# Binding the protein component of ribonuclease P

The target was the protein component of ribonuclease P, the enzyme that trims precursor tRNA, from a bacterium of the Terrabacteria group. Its binding site combined a partly hydrophobic sheet with helices and loops rich in lysine and arginine.

Target sequence: MLEKKNRLLKRKEFSYVFHRGKRFSTKLVVLNYTPTKLPQFRVGFSVSKKIGKAVIRNKVKRRMREIVRSLKNQINDQYNYVFVARAGIEVASYDEIKQSIVYCLEKCGLTKKEPN

The starting minibinder had 94 residues: QEEEEDEETEEEREERERFEALYSELQELLNQRGFSFEYMEVDDDDDDDDDDEDEPSAFVQIFSSDDENEEYEYFDADDLEEALEKIKAWLAAQ

Predicted starting complex, target first:
């Protein structure tokens, strides 16, 4: 379970990341990210009604949250992030979604360097 | 449980169908003008604190159809219907 300190919860925080942040898109997800002054990252998830019924959207959100939780120690703490689900994610495997999320983080330089 | 997943009320189905119609209208409107977009929503099922209730919960990023990283416009709204109204006004002012 992703800890509350790493969750982006307020609408205003989402809006800031969408409006002022940088964007990187893939087939399954879009990453929006912006610098933070917090000591650790926060991440939010946007799964719109286009994706499906509520139970489907909740399932997708849970999977994305678990993936990010599994990557917590690799994610650059100096940013806040929002992952936006795209159509097709509802039939994608857990591993396909994870590969997309990892790809976004790597391509945007948002992973931590290997410890010395 | 699949049957629980298919237990959508008639009201919920009508709302989803209306959303799909509005989404298609937005897509056609913007694509005709050479734009693409991303529509985002903030989910309220997490029972946010009340200080959020006046803030927008829907958002649209607009870009050139040629490159999602090209110059874009941004809109916030309470829902897709309001976002569509704002975007129509923006297009009329071009």
């Amino acid at each position: 379970m992703l800890e509350k300190k790493n969750r982006l919860l307020k609408r205003k925080e989402f809006s800031y990341v969408f409006h002022r942040g940088k964007r990187f898109s893939t087939k399954l997800v879009v990453l929006n990210y912006t610098p933070t002054k917090l000591p650790q990252f926060r991440v939010g998830f946007s799964v719109s009604k286009k994706i499906g019924k509520a139970v489907i959207r909740n399932k997708v959100k849970r999977r994305m949250r678990e993936i990010v939780r599994s990557l917590k120690n690799q994610i650059n703490d100096q940013y806040n992030y929002v992952f936006v689900a795209r159509a097709g994610i509802e039939v994608a495997s857990y591993d396909e979604i994870k590969q997309s999320i990892v790809y976004c983080l790597e391509k945007c330089g948002l992973t931590k360097k290997e410890p010395n | 449980q699949e049957e629980e997943e298919d237990e959508e009320t008639e009201e919920e189905r009508e709302e989803r169908e209306r959303f799909e119609a509005l989404y298609s209208e937005l897509q056609e409107l913007l694509n005709q003008r050479g734009f693409s977009f991303e529509y985002m929503e903030v989910d309220d099922d997490d029972d946010d604190d009340d200080d959020d209730e006046d803030e927008p919960s829907a958002f649209v990023q607009i870009f050139s159809s040629d490159d999602e990283n090209e110059e874009y416009e941004y809109f916030d709204a309470d829902d897709l219907e309001e976002a569509l109204e704002k975007i129509k006004a923006w297009l009329a002012a071009q």

All structures were predicted, and each mutation's effect was inferred from computation rather than measured.

## The acidic loop and the binder's sheet

The binder bearing D to S at position 44 and F to Y at position 63 was predicted to bind about as well as the starting design, which remained the running best. Serine gave up a salt bridge to target R11, while tyrosine lay against target R23 as phenylalanine had. That salt bridge appeared dispensable.

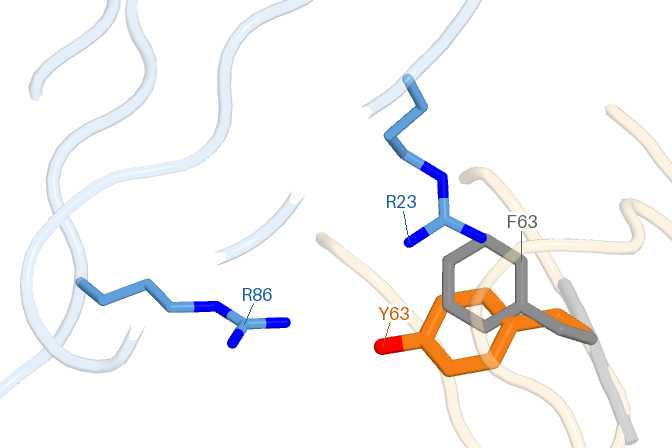
F to Y at position 63 beside target R23 and R86, with the old side chain gray, the new one orange and target residues blue. Only one of the repeated predictions is pictured each time, with dashes for its possible hydrogen bonds; the text counts only contacts that most of the models share.

Introduced into the running best, M to A at position 40 and S to P at position 57 produced a large loss in predicted binding. Methionine had reached target F18 and V84, whereas alanine reached only F18. Proline kept serine's contact with target R11, but lacks the backbone hydrogen used in strand pairing. A hydrophobic gap, a disturbed strand or both could have been responsible.

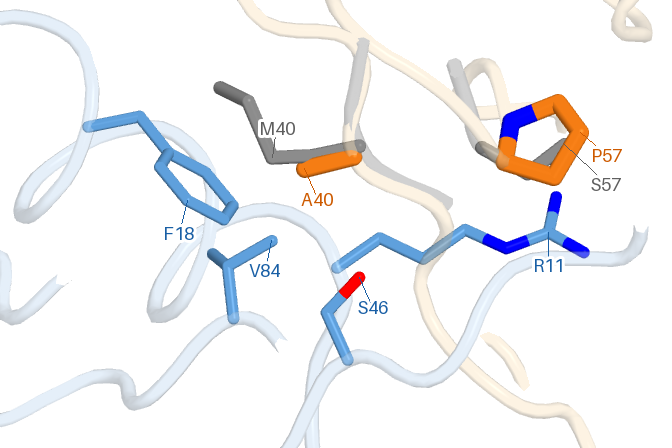
M to A at position 40 and S to P at position 57, with target R11, F18, S46 and V84.

Checked in silico, D to Q at position 43 with D to Y at position 51 looked like a wash. Glutamine dropped a salt bridge to target K61, and tyrosine lost a glancing contact with target K10. Neither aspartate seemed essential in this arrangement of the loop.

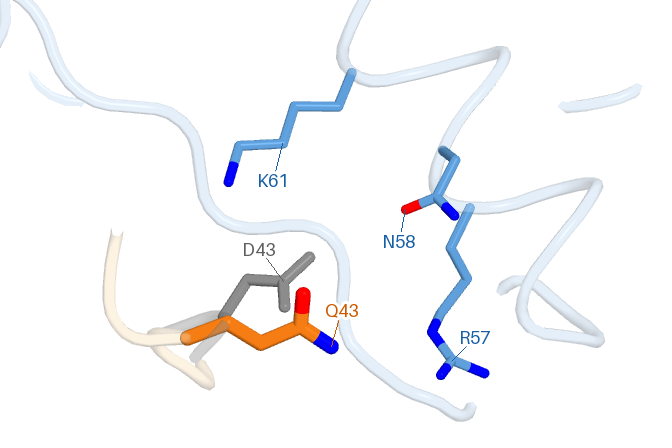
D to Q at position 43, with target R57, N58 and K61.

The binder bearing V to I at position 42 and Y to F at position 74 was predicted to bind worse than the running best. Isoleucine retained valine's contacts with target R11 and F14. Phenylalanine still met target F18 and H19, but lost tyrosine's hydrogen bond to target S15. The missing hydroxyl was a plausible cause, although isoleucine's extra bulk could also have mattered.

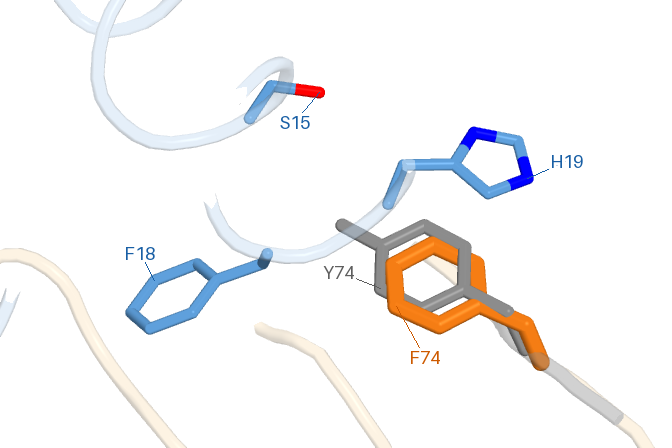
Y to F at position 74, with target S15, F18 and H19.

## Along the target's helices

Introduced together, E to F at position 55 and E to L at position 71 produced a predicted gain in binding over the running best. Phenylalanine preserved the backbone hydrogen bond and side-chain contact with target R11 and extended across target K12 and S15. Leucine met target H19, where glutamate had found no lasting partner. Both probably helped cover the helix surface, though their shares could not be separated. This design became the running best.

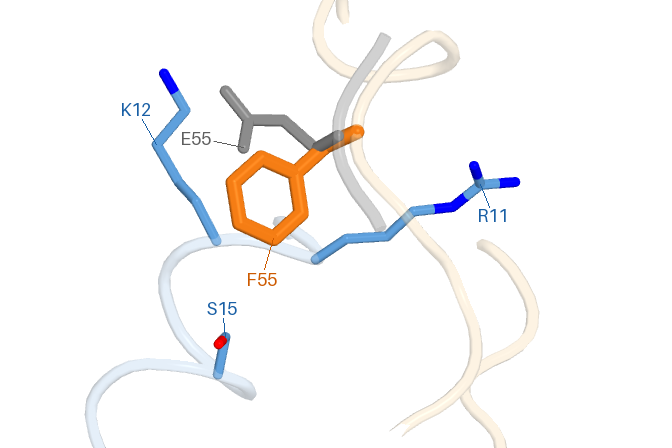
E to F at position 55, with target R11, K12 and S15.

In silico, F to S at position 19 with E to L at position 41 looked like a downgrade. Phenylalanine had rested against target K49 and K50, but serine reached only K49. Leucine kept the backbone hydrogen bond to target S46 while losing glutamate's bond to the backbone of target K49. The binder also shifted, perhaps because no ring remained at position 19 to brace the lysines' hydrocarbon stems.

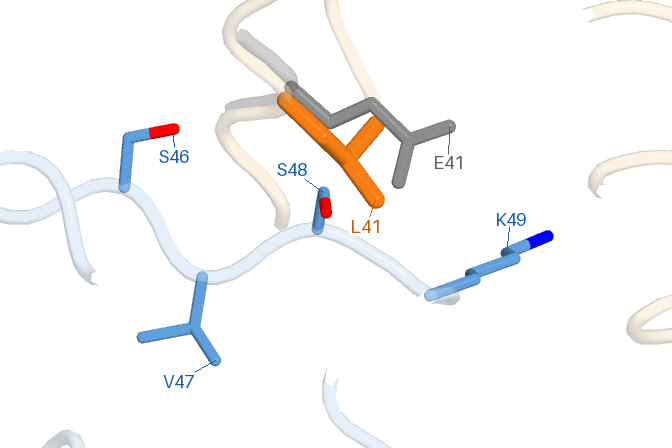
E to L at position 41, with target S46, V47, S48 and K49.

The binder bearing E to D at position 8 and D to N at position 50 was expected to hold the target about as well as the running best. The new aspartate turned a marginal contact with target K53 into a salt bridge, while asparagine let go of target K10. These effects may have been small or offsetting, and neither mutation was kept.

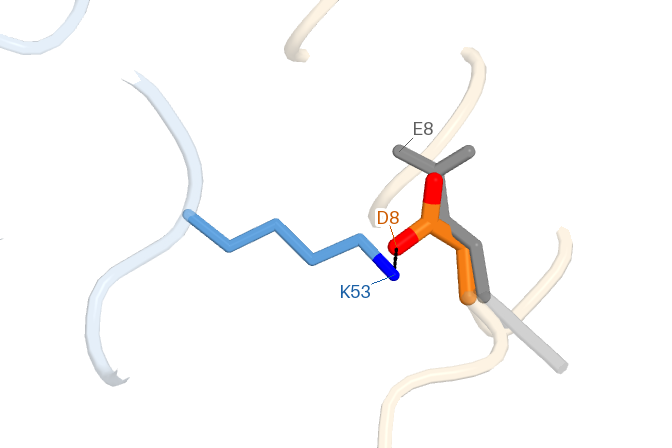
E to D at position 8, with target K53.

## The first strand and its adjoining loop

Added to the running best, E to D at position 38 and D to V at position 47 produced a gain in predicted binding. The shorter acid kept the salt bridges to target R23 and R86. Valine exchanged a salt bridge to target R7 for close contact with target L9, K10 and R11, suggesting that a nonpolar group could seat the loop even among basic residues. Neither mutation was tested alone, and both were carried forward in the new running best.

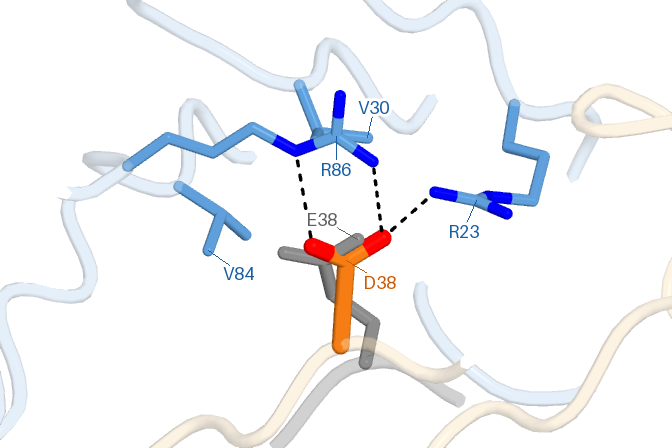
E to D at position 38, with target R23, V30, V84 and R86.

By computation, E to A at position 41 with F to I at position 63 looked neutral, and the pair was not retained. Alanine lost glutamate's contacts with target S48 and K49, salt bridge included, but kept the backbone hydrogen bond to target S46. Isoleucine replaced the ring against target R23. Binder position 41 apparently worked mainly through its backbone, and position 63 did not seem to require an aromatic group.

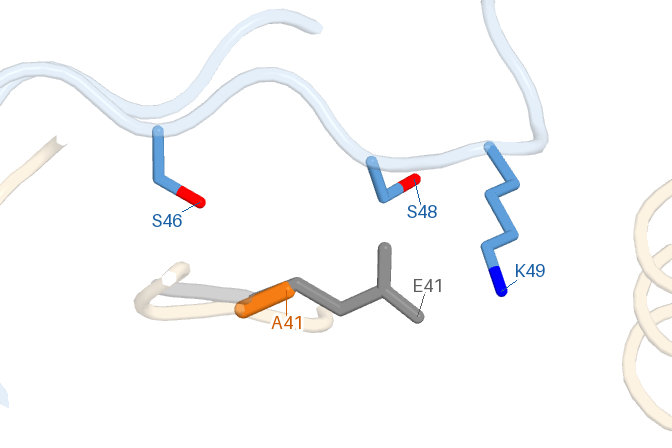
E to A at position 41, with target S46, S48 and K49.

The binder bearing V to M at position 42 and D to H at position 46 was predicted to stick less well than the running best. Methionine added target L9 and K10 to valine's neighbours, but the backbone hydrogen bond to target R11 disappeared. Histidine only grazed target K61, formerly a salt-bridge partner. Wider contact apparently did not repay the lost polar bonds.

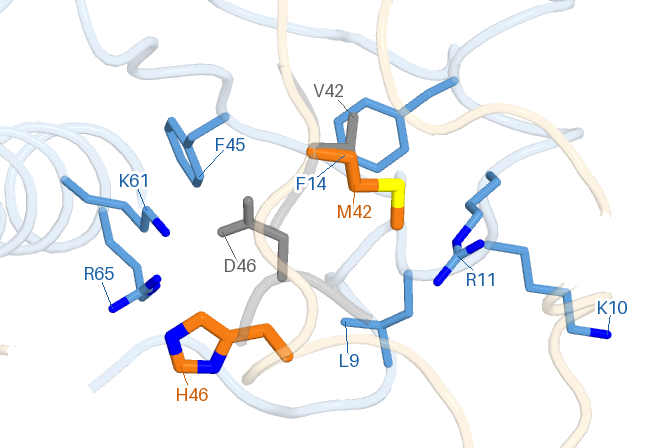
V to M at position 42 and D to H at position 46, with target L9, K10, R11, F14, K61 and R65.

Placed in the running best, D to L at position 51 and F to A at position 63 produced a loss in modelled binding. Binder D51 by now lay against target K10 and held target R11 through hydrogen bonding and charge, whereas leucine made no lasting contact. Alanine fell short of target R23. Either loss could have mattered, and the earlier tolerance at binder position 51 dated from when that aspartate was hardly engaged.

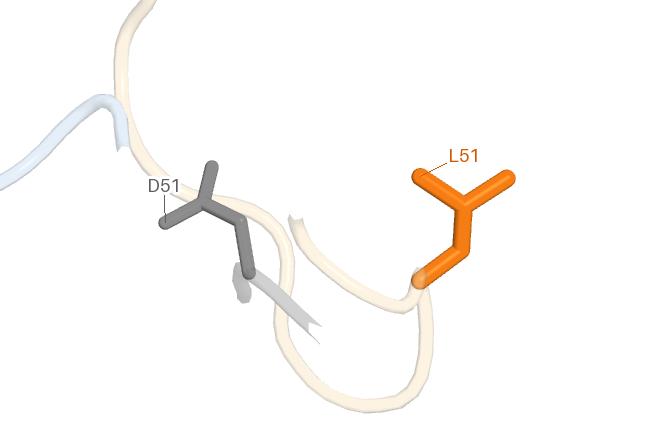
D to L at position 51, with the old binder laid onto the new pose and no target residue near enough to draw.

## The sheet face and its borders

Checked in silico, D to E at position 38 with M to W at position 40 looked like a severe downgrade. Glutamate kept the salt bridge to target R23 but not to target R86. Tryptophan still met target F18 and V84, trading target S46 for V30. Because glutamate had reached both arginines in earlier designs, crowding by the large ring was a reasonable suspect, though the reversion may also have cost something.

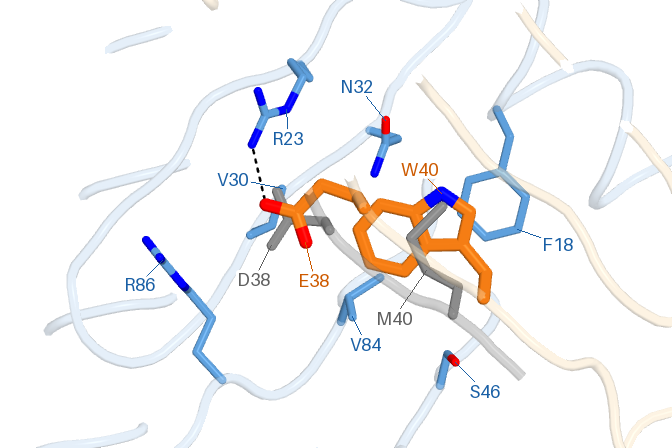
M to W at position 40 and D to E at position 38, with target F18, R23, V30, S46, V84 and R86.

The binder bearing F to E at position 19 and E to D at position 68 was computed to bind worse than the running best. Despite its complementary charge, the new glutamate merely brushed target K49, where the ring had covered K49 and K50. Aspartate kept the backbone hydrogen bond to target R23 but lost the links to target S25 and R86, probably for lack of reach.

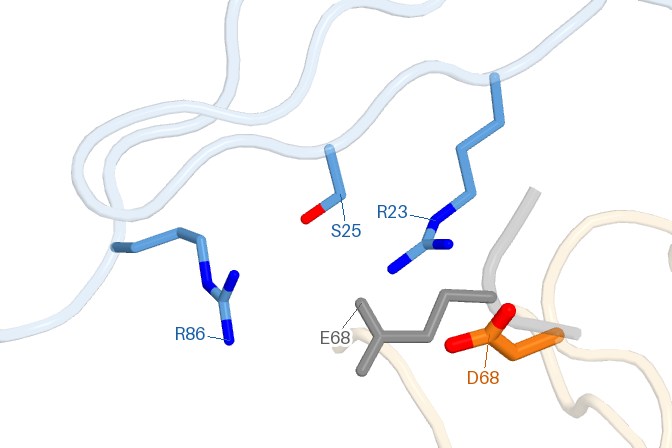
E to D at position 68, with target R23, S25 and R86.

Introduced into the running best, Y to T at position 39 and D to T at position 46 weakened predicted binding. The first removed tyrosine's contact with target S48. The second replaced a salt bridge to target K61 with a hydrogen bond and added contact with target F14. The lost ring, the lost charge or both may have outweighed that addition.

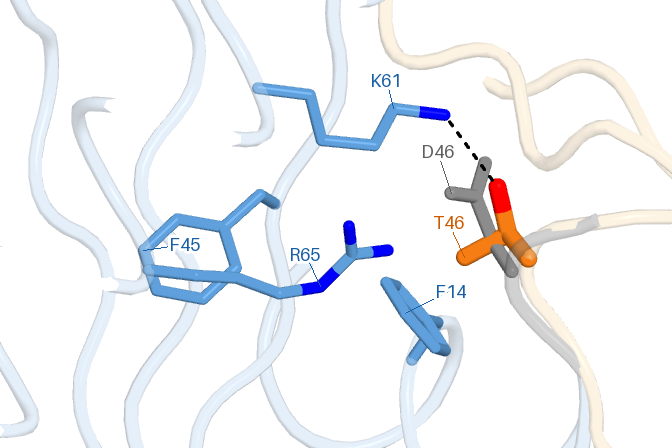
D to T at position 46, with target F14, F45, K61 and R65.

When modelled, Y to G at position 23 with D to Q at position 51 looked like a step down. Glycine gave up tyrosine's contact with target K50 and may have loosened the binder's helix, since binder F19 also left its lysines. Glutamine, though polar, reproduced none of aspartate's hold on target K10 and R11.

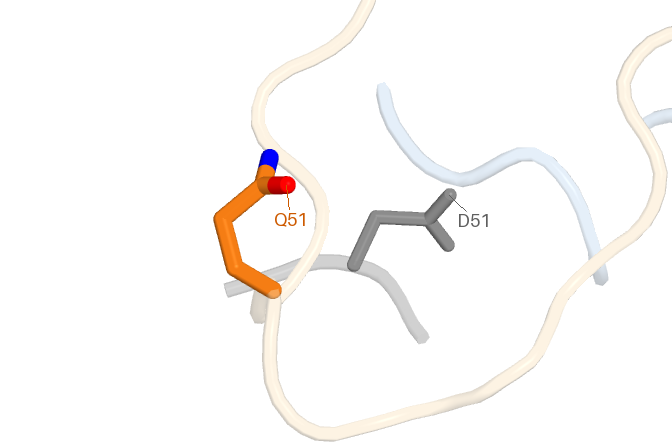
D to Q at position 51, with the old binder superimposed on the new pose and no target residue within drawing range.

The binder bearing Y to H at position 39 and E to N at position 68 was predicted to bind far worse than the running best. Histidine only skimmed target S48, against which tyrosine had rested. Asparagine lost glutamate's bonds to target R23, S25 and R86, and binder D38 also parted from that last arginine. Release of this edge of the sheet may have explained the size of the loss.

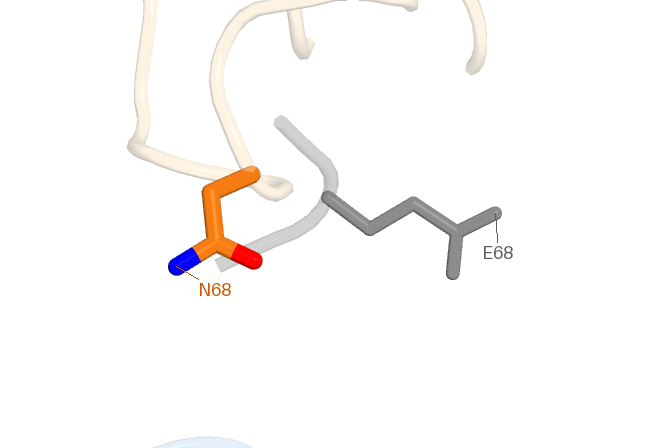
E to N at position 68, with the old binder overlaid on the new pose and no target residue close enough to show.

## The interface as a whole

The overall best design carried E to D at position 38, D to V at position 47, E to F at position 55 and E to L at position 71. It was predicted to bind far better than the start, with a confidently modelled interface.

Its sequence was: QEEEEDEETEEEREERERFEALYSELQELLNQRGFSFDYMEVDDDDVDDDDDEDFPSAFVQIFSSDDENELYEYFDADDLEEALEKIKAWLAAQ

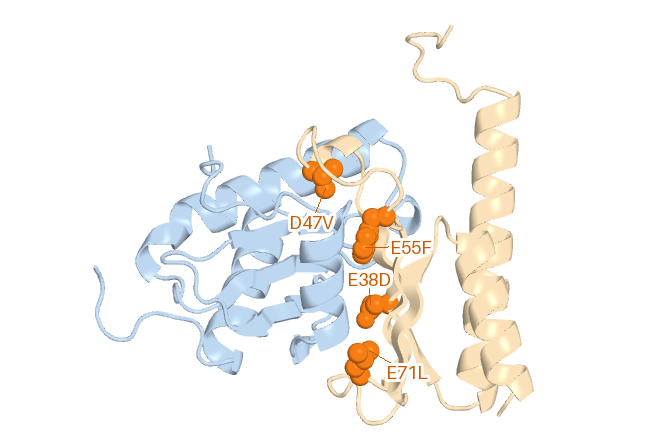
The final complex, with the target pale blue, the binder pale orange and side chains that differ from the start as orange spheres.

The predictions favored a closely fitted hydrophobic centre, although paired mutations left each position's role an inference. Binder M40 lay against target F18 and V84, and binder V42 against target R11 and F14. Around them, the favored binder had aromatic rings at positions 19, 23, 39 and 74, the last with a hydroxyl for target S15. Binder F59 and Q61 also contacted the centre but were never varied.

At the rim, the predictions favored nonpolar side chains at binder positions 47, 55 and 71, together with well-placed acids: D38 and E68 for target R86, D46 for target K61 and D51 for target R11. Charge seemed dispensable at binder positions 41, 43 and 44, and position 63 accepted other bulky side chains. The predictions argued against greatly shrinking or enlarging binder M40, enlarging V42, putting proline in a strand, stripping away the favored rings, or shortening or neutralizing E68. Even on this basic target, adding an acid in place of a well-seated ring was not favored.